# Substitutions at the interface of an antibody Fv and a Planctomycetota RNA-binding protein

The surface covered by the antibody runs from the target's N-terminal tail and first strand, across the end of a helix, to an acidic loop near the C-terminus. The target is an RNA-binding protein from a Planctomycetota bacterium, or possibly one domain of it. All structures and binding effects described here are computed, not measured.

Target sequence: MAGSNEISRRDGLTLAQAVKAAGLAETGGQGKFIIREGQIRVNGVPETKPGAQLKVGDRIAMDGEPEWIVTE

Starting Fv: VH: QVQLVESGGGVVQPGRSLRLSCAASGFTFDDYQMHWVRQTPDRGLEWVAIIGPDDIAKFYADSVKGRFTISRDNYKNTLYLQMNSLRAEDTAVYFCARREYSPGRPGIVLYWGQGTLVTVSS VL: DIQMTQSPSTLSASVGDRVTITCRASQSVDNQLAWYQQKPGKAPKLLIYKASTLETGVPSRFSGSGSGTEFTLTISGLQPDDFVTYYCLQTKSSRTFGQGTKVEIK

Heavy- and light-chain residues carry the prefixes H: and L:, and target residues carry none; numbering is sequential along each chain. Each mutant is compared with the parent sequence, the best design so far, and its substitutions are carried forward only if it improves on it.

## H:D31N and H:P53T

This mutant changes D to N at position H:31, which grazes A25 and E26, and P to T at position H:53, which rests on G23. Tighter binding is computed, and the mutant becomes the parent sequence.

H:N31 packs on E26, while H:T53 hydrogen-bonds to the backbones of K20 and A21. Threonine offers donors that proline lacks and asparagine removes a charge beside E26, so either could contribute.

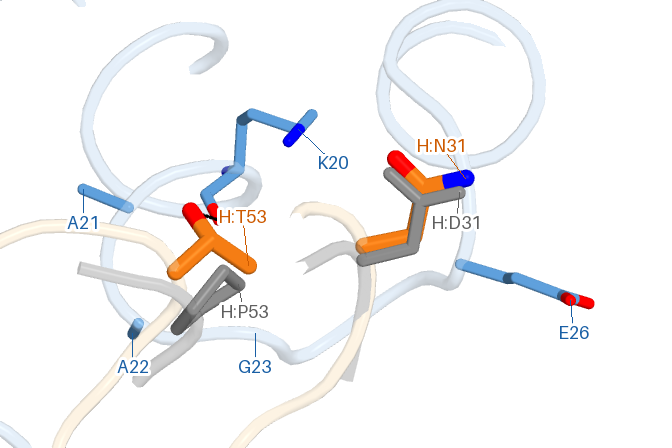
H:P53T and H:D31N beside K20, A21, A22, G23 and E26, with old side chains gray, new ones orange and target residues blue. Throughout, dashed lines are the polar contacts of just the one model drawn; the discussion ignores those that don't recur across predictions.

## H:G52S and H:Y101I

G to S at position H:52 accompanies Y to I at position H:101. The glycine skims A21–G23; the tyrosine lies along G23–E26 and hydrogen-bonds to the G23 backbone. Binding probably deteriorates sharply.

No reliable complex emerges. A side chain at H:52 may crowd the helix end, although the lost tyrosine could also matter.

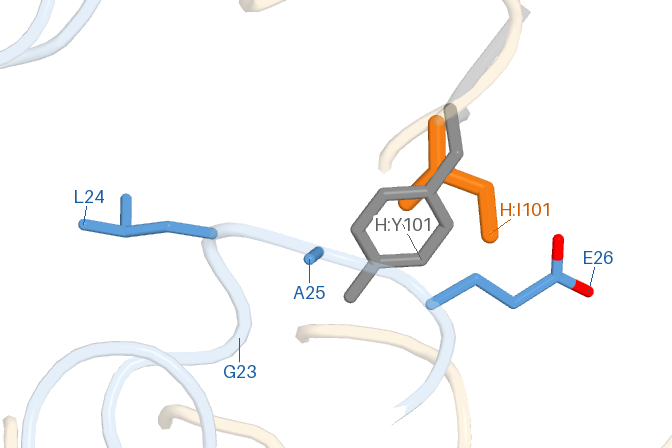
H:Y101I near G23–E26, overlaid on the parent pose.

## H:N31D and L:N31D

N to D is made at position H:31, which packs on E26, and at position L:31, which has no lasting contact. The pair is predicted to make binding essentially no different.

H:D31 barely reaches E26, and L:D31 remains uninvolved. This suggests that the earlier gain owes more to H:T53 than to H:N31.

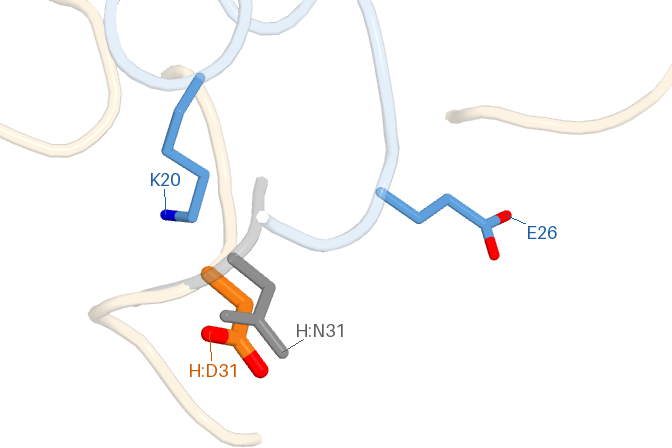
H:N31D beside K20 and E26.

## H:G52I, H:Y101L and L:K92E

G to I at position H:52 and Y to L at position H:101 alter the residues facing A21–E26, while K to E at position L:92 replaces a lysine that brushes G64 and E65. This binder is expected to bind far more weakly than the parent sequence.

Its placement is uncertain. Isoleucine may not fit in glycine's space, and the new glutamate may repel E65.

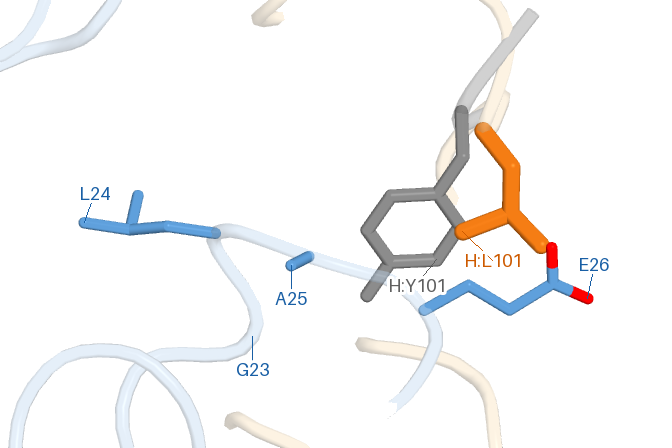
H:Y101L near G23–E26, overlaid on the parent pose.

## H:D55S and H:A57G

D to S at position H:55 replaces the salt-bridge partner of R10, and A to G at position H:57 removes a methyl group lying against A22 and W68. Much weaker binding is computed.

H:S55 makes no stable contact, H:G57 only skims the target, and H:I56 loses its backbone hydrogen bond with S8. Glycine's flexibility plausibly loosens this edge of the loop, with the missing salt bridge perhaps adding to the cost.

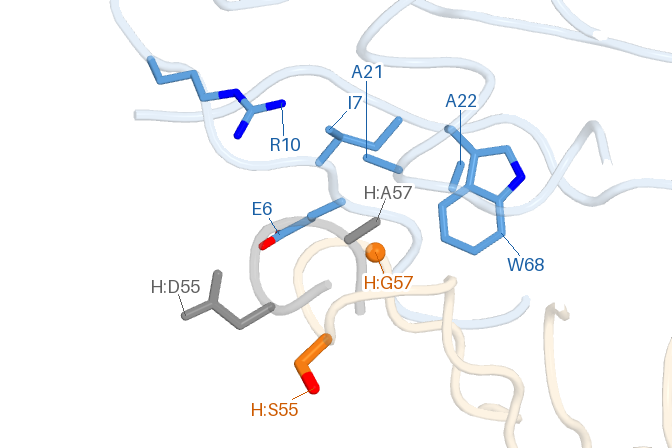
H:A57G and H:D55S among E6, I7, R10, A21, A22 and W68.

## H:F59I and H:Y101G

F to I at position H:59 and Y to G at position H:101 remove the rings covering G3–N5 and G23–E26, respectively. Binding probably deteriorates.

H:I59 touches N5, P66 and W68, and H:G101 hardly meets the target. Despite new contacts elsewhere in CDR-H3, H:D62 loses its backbone bond with A2, suggesting a poorer hold on the tail.

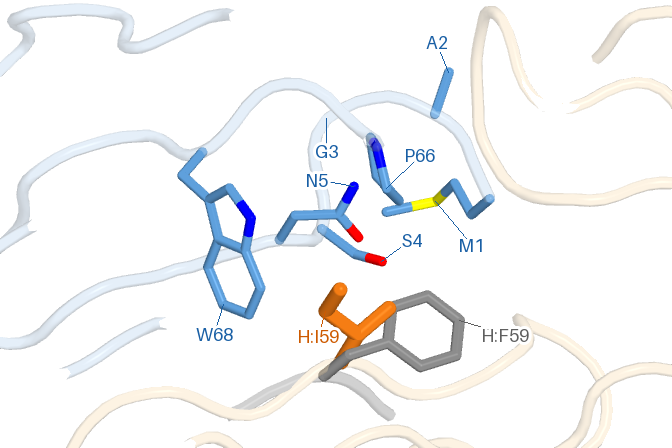
H:F59I beside M1–N5, P66 and W68.

## H:D55F and H:R99E

D to F at position H:55 is paired with R to E at position H:99. The aspartate pairs with R10; the arginine pairs with E65, packs on L24 and hydrogen-bonds to the G23 backbone. These substitutions make predicted binding far weaker.

The model finds no dependable arrangement. Neither salt bridge remains possible, and placing glutamate opposite E65 is likely to add repulsion.

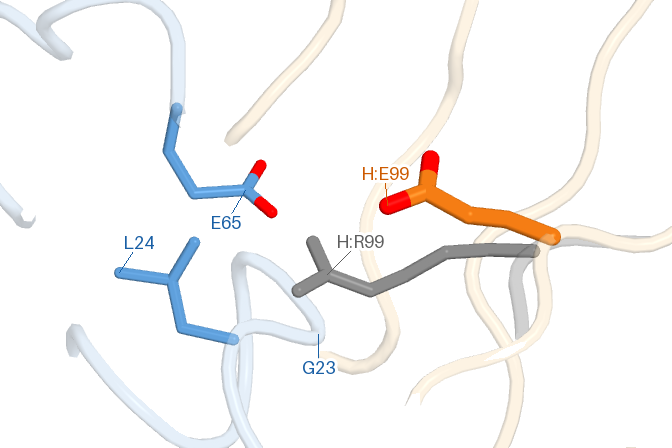
H:R99E near G23, L24 and E65, overlaid on the parent pose.

## H:F59L and H:R99N

F to L at position H:59 changes the ring on G3–N5, and R to N at position H:99 changes the residue spanning G23, L24 and E65. The mutant is expected to bind much more weakly than the parent sequence.

The complex is poorly defined. Short, neutral asparagine probably cannot replace arginine's reach and charge, but leucine may share responsibility.

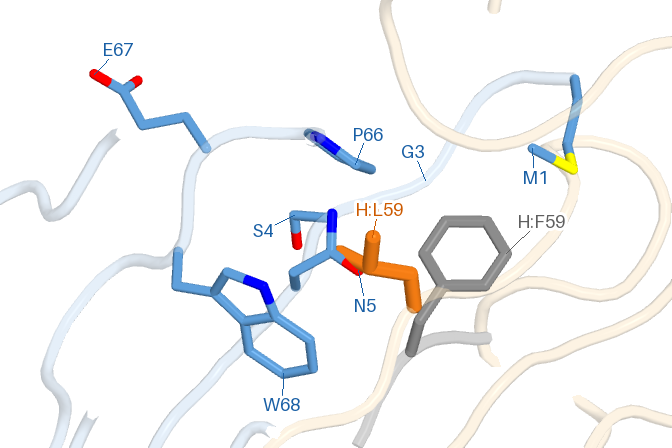
H:F59L near M1, G3–N5 and P66–W68, overlaid on the parent pose.

## H:N31D, L:S94G and L:R95Y

This mutant combines N to D at position H:31, S to G at position L:94 and R to Y at position L:95. The original residues contact E26, P66 and, through a salt bridge, E65, respectively. Weaker binding is computed.

H:D31 and L:G94 retain only glancing contacts, while L:Y95 packs on P66. Since H:D31 was tolerated earlier, the light-chain pair is the likelier cause, perhaps through added flexibility or less positive charge near the acidic loop.

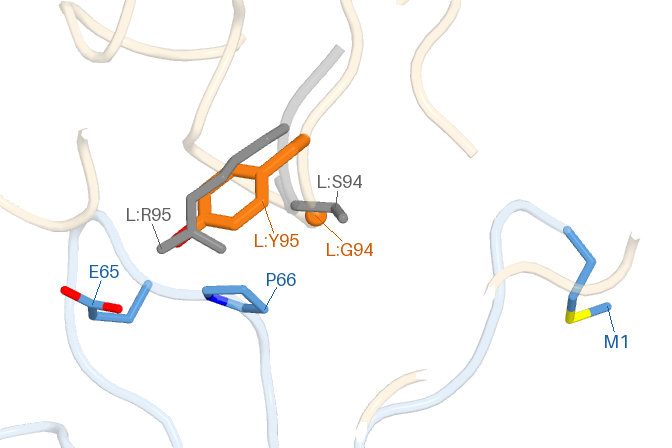
L:R95Y and L:S94G beside M1, E65 and P66.

## H:G52L and H:F59Y

G to L at position H:52 adds bulk next to A21–G23, and F to Y at position H:59 adds a hydroxyl to the ring on G3–N5. Binding probably deteriorates greatly.

No convincing binding mode is found. Tyrosine is the milder change, so crowding at H:52 is the more plausible explanation.

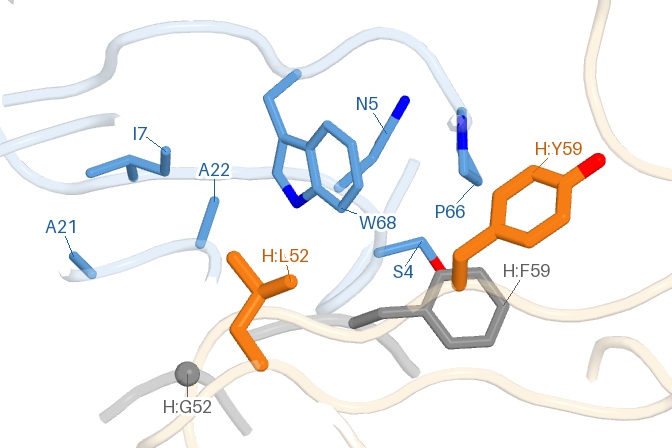
H:F59Y and H:G52L among S4, N5, I7, A21, A22, P66 and W68.

## H:D55E, H:Y101G and L:S94Q

D to E at position H:55, Y to G at position H:101 and S to Q at position L:94 replace residues contacting R10, G23–E26 and P66, respectively. Together they make predicted binding about the same.

H:E55 does not hold R10, and H:G101 and L:Q94 touch the target only lightly. The contacts do not explain this tolerance, but neither the R10 salt bridge nor the tyrosine appears indispensable. That shifts suspicion for earlier losses toward H:G57 and H:I59.

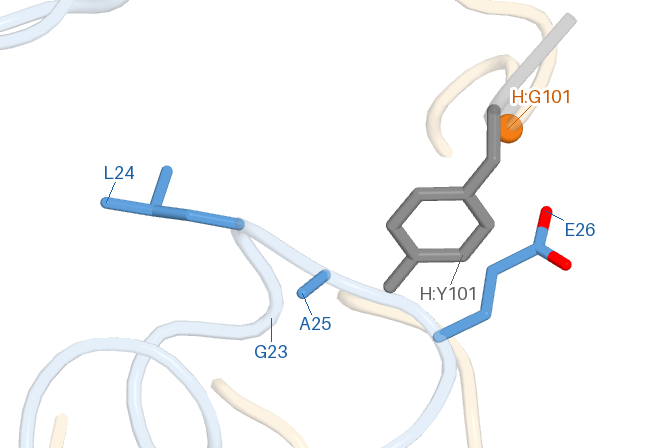
H:Y101G beside G23–E26.

## H:D30L and H:Y101L

D to L at position H:30, which has no persistent contact, accompanies Y to L at position H:101, which covers G23–E26. This binder is expected to bind about as strongly as the parent sequence.

H:L30 stays uninvolved, H:L101 packs only on E26, and H:Y32 loses its contacts with E26. Leucine thus seems acceptable at H:101, pointing to H:I52 or L:E92 in the earlier triple mutant.

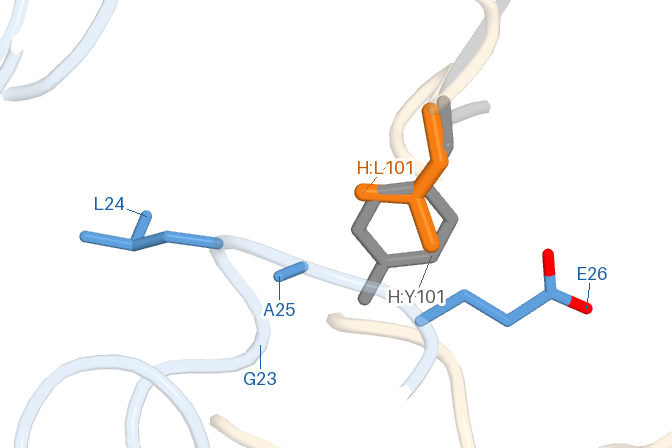
H:Y101L beside G23–E26.

## H:G52D, H:T53L and H:Y101K

G to D at position H:52, T to L at position H:53 and Y to K at position H:101 affect the residues along K20–E26, including the threonine bonded to K20 and A21. Far weaker binding is computed.

The Fv cannot be placed reliably. Every mutant with a side chain at H:52 shares this result, consistent with a tight space, although leucine at H:53 also removes a hydrogen-bonding hydroxyl.

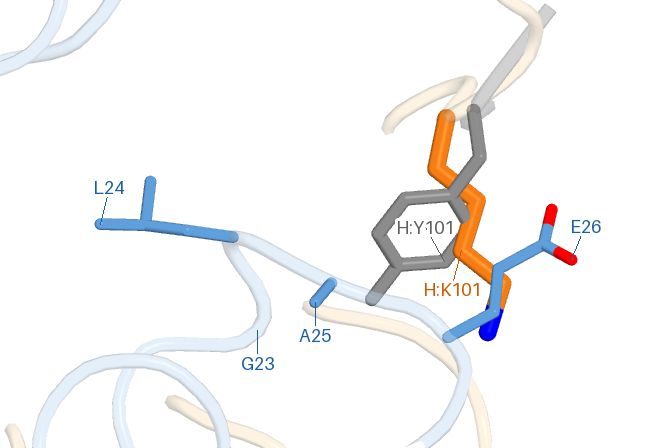
H:Y101K near G23–E26, overlaid on the parent pose.

## H:R105G and L:S94Q

R to G at position H:105, which makes no regular contact, joins S to Q at position L:94, which packs on P66. Binding probably improves, and both substitutions enter the parent sequence.

H:G105 makes no stable contact either, while L:Q94 brushes G3–N5, P66 and E67. H:I108 gains packing on P66, and L:R95 exchanges its E65 salt bridge for a hydrogen bond to N5. Glycine may let CDR-H3 settle differently, but the two contributions cannot be separated.

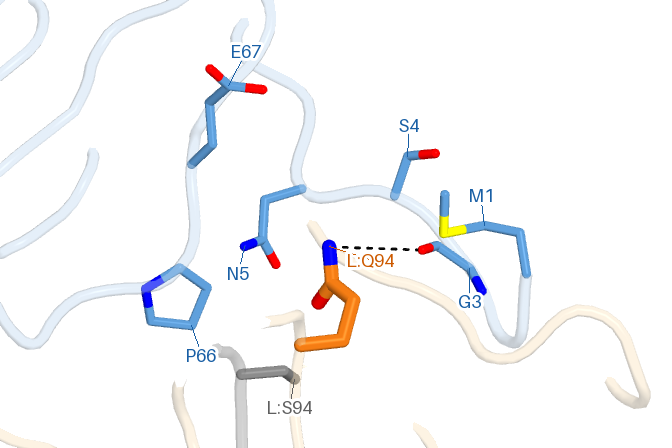
L:S94Q beside M1, G3–N5, P66 and E67.

## H:T53V, H:F59W and H:Y101R

The substitutions are T to V at position H:53, F to W at position H:59 and Y to R at position H:101. The original residues engage K20 and A21, G3–N5, and G23, A25 and E26, respectively. Predicted binding becomes much weaker.

H:V53 keeps the A21 backbone bond but loses that to K20. H:W59 still covers G3–N5, and H:R101 trades the G23 hydrogen bond for an E26 salt bridge. That bridge apparently cannot offset the lost hydrogen bonds or possible strain from the larger ring.

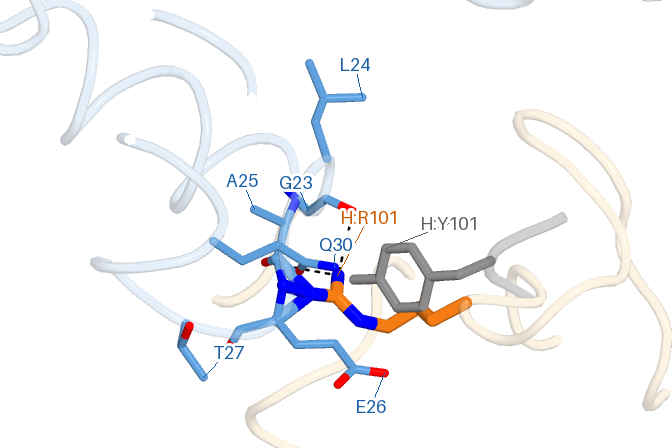
H:Y101R beside G23–T27 and Q30.

## H:Q33E and H:I56K

Q to E at position H:33 changes a hydrogen-bond partner of the A22 backbone, and I to K at position H:56 replaces a side chain packed against I7, R10 and A21. The mutant is expected to bind more weakly than the parent sequence.

H:E33, lacking an amide donor, loses the A22 bond. H:K56 keeps the backbone pairing with S8 and bonds to the G12 backbone, but gives up isoleucine's packing. Either loss could account for the decline.

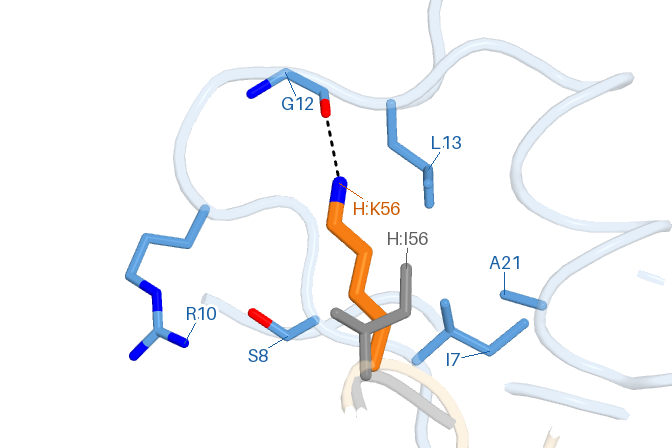
H:I56K among I7, S8, R10, G12, L13 and A21.

## H:D54E, H:P103F and L:Q32N

This mutant introduces D to E at position H:54, P to F at position H:103 and Q to N at position L:32. The aspartate grazes A21, the proline has no stable contact, and the glutamine grazes G64. Tighter binding is computed, and all three are retained.

H:E54 packs on A21, L:N32 on G64, and H:F103 on Q30 and F33. H:G107 and L:T91 gain hydrogen bonds to E65 and G64. The added aromatic contact is an appealing explanation, though no mutant isolates it.

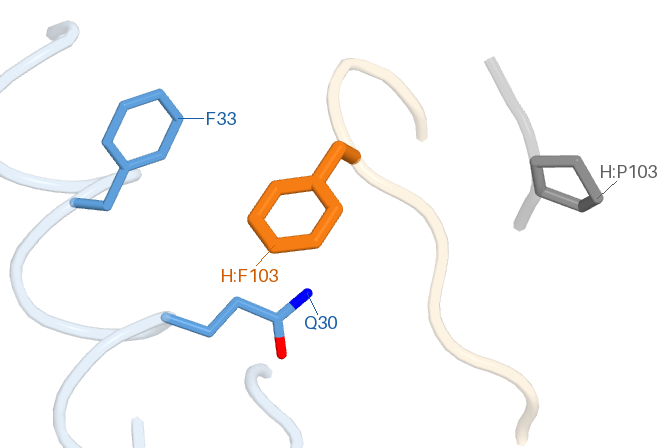
H:P103F beside Q30 and F33, with the previous binder overlaid on the new pose.

## The resulting design and the target's preferences

The best design is this last mutant, predicted to bind far better than the starting Fv through a confidently modelled interface. It carries H:N31, H:T53, H:E54, H:F103, H:G105, L:N32 and L:Q94.

Final Fv: VH: QVQLVESGGGVVQPGRSLRLSCAASGFTFDNYQMHWVRQTPDRGLEWVAIIGTEDIAKFYADSVKGRFTISRDNYKNTLYLQMNSLRAEDTAVYFCARREYSFGGPGIVLYWGQGTLVTVSS VL: DIQMTQSPSTLSASVGDRVTITCRASQSVDNNLAWYQQKPGKAPKLLIYKASTLETGVPSRFSGSGSGTEFTLTISGLQPDDFVTYYCLQTKSQRTFGQGTKVEIK

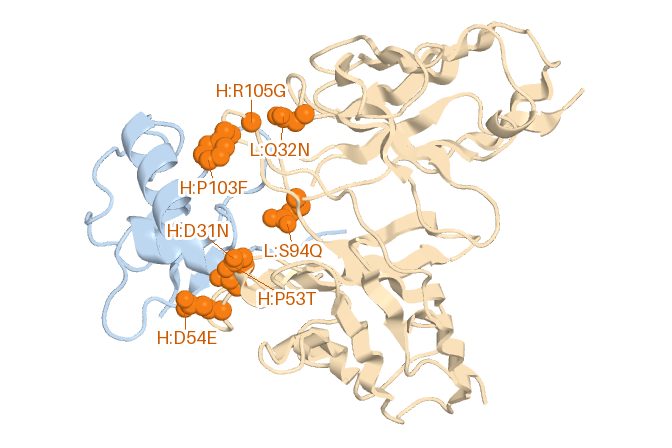
The final complex, with the target pale blue, the binder pale orange and side chains that differ from the start as orange spheres.

The predictions favor a binder that satisfies the target's exposed backbone. CDR-H2 pairs with the strand at E6 and S8, while H:T53 and H:Q33 supply hydrogen bonds to K20–A22. Close packing is best served by glycine at H:52, alanine at H:57, isoleucine at H:56 and phenylalanine at H:59. A long, positive side chain at H:99 suits E65, and an aromatic ring at H:103 appears to suit Q30 and F33. Positions H:31, H:55 and H:101 tolerate some change despite their contacts.

Because the substitutions come in combinations, these preferences remain inferences. The predictions argue chiefly against any side chain at H:52, loss of the H:53 hydroxyl or the H:99 charge, replacement of H:F59, and new negative charge facing the acidic loop.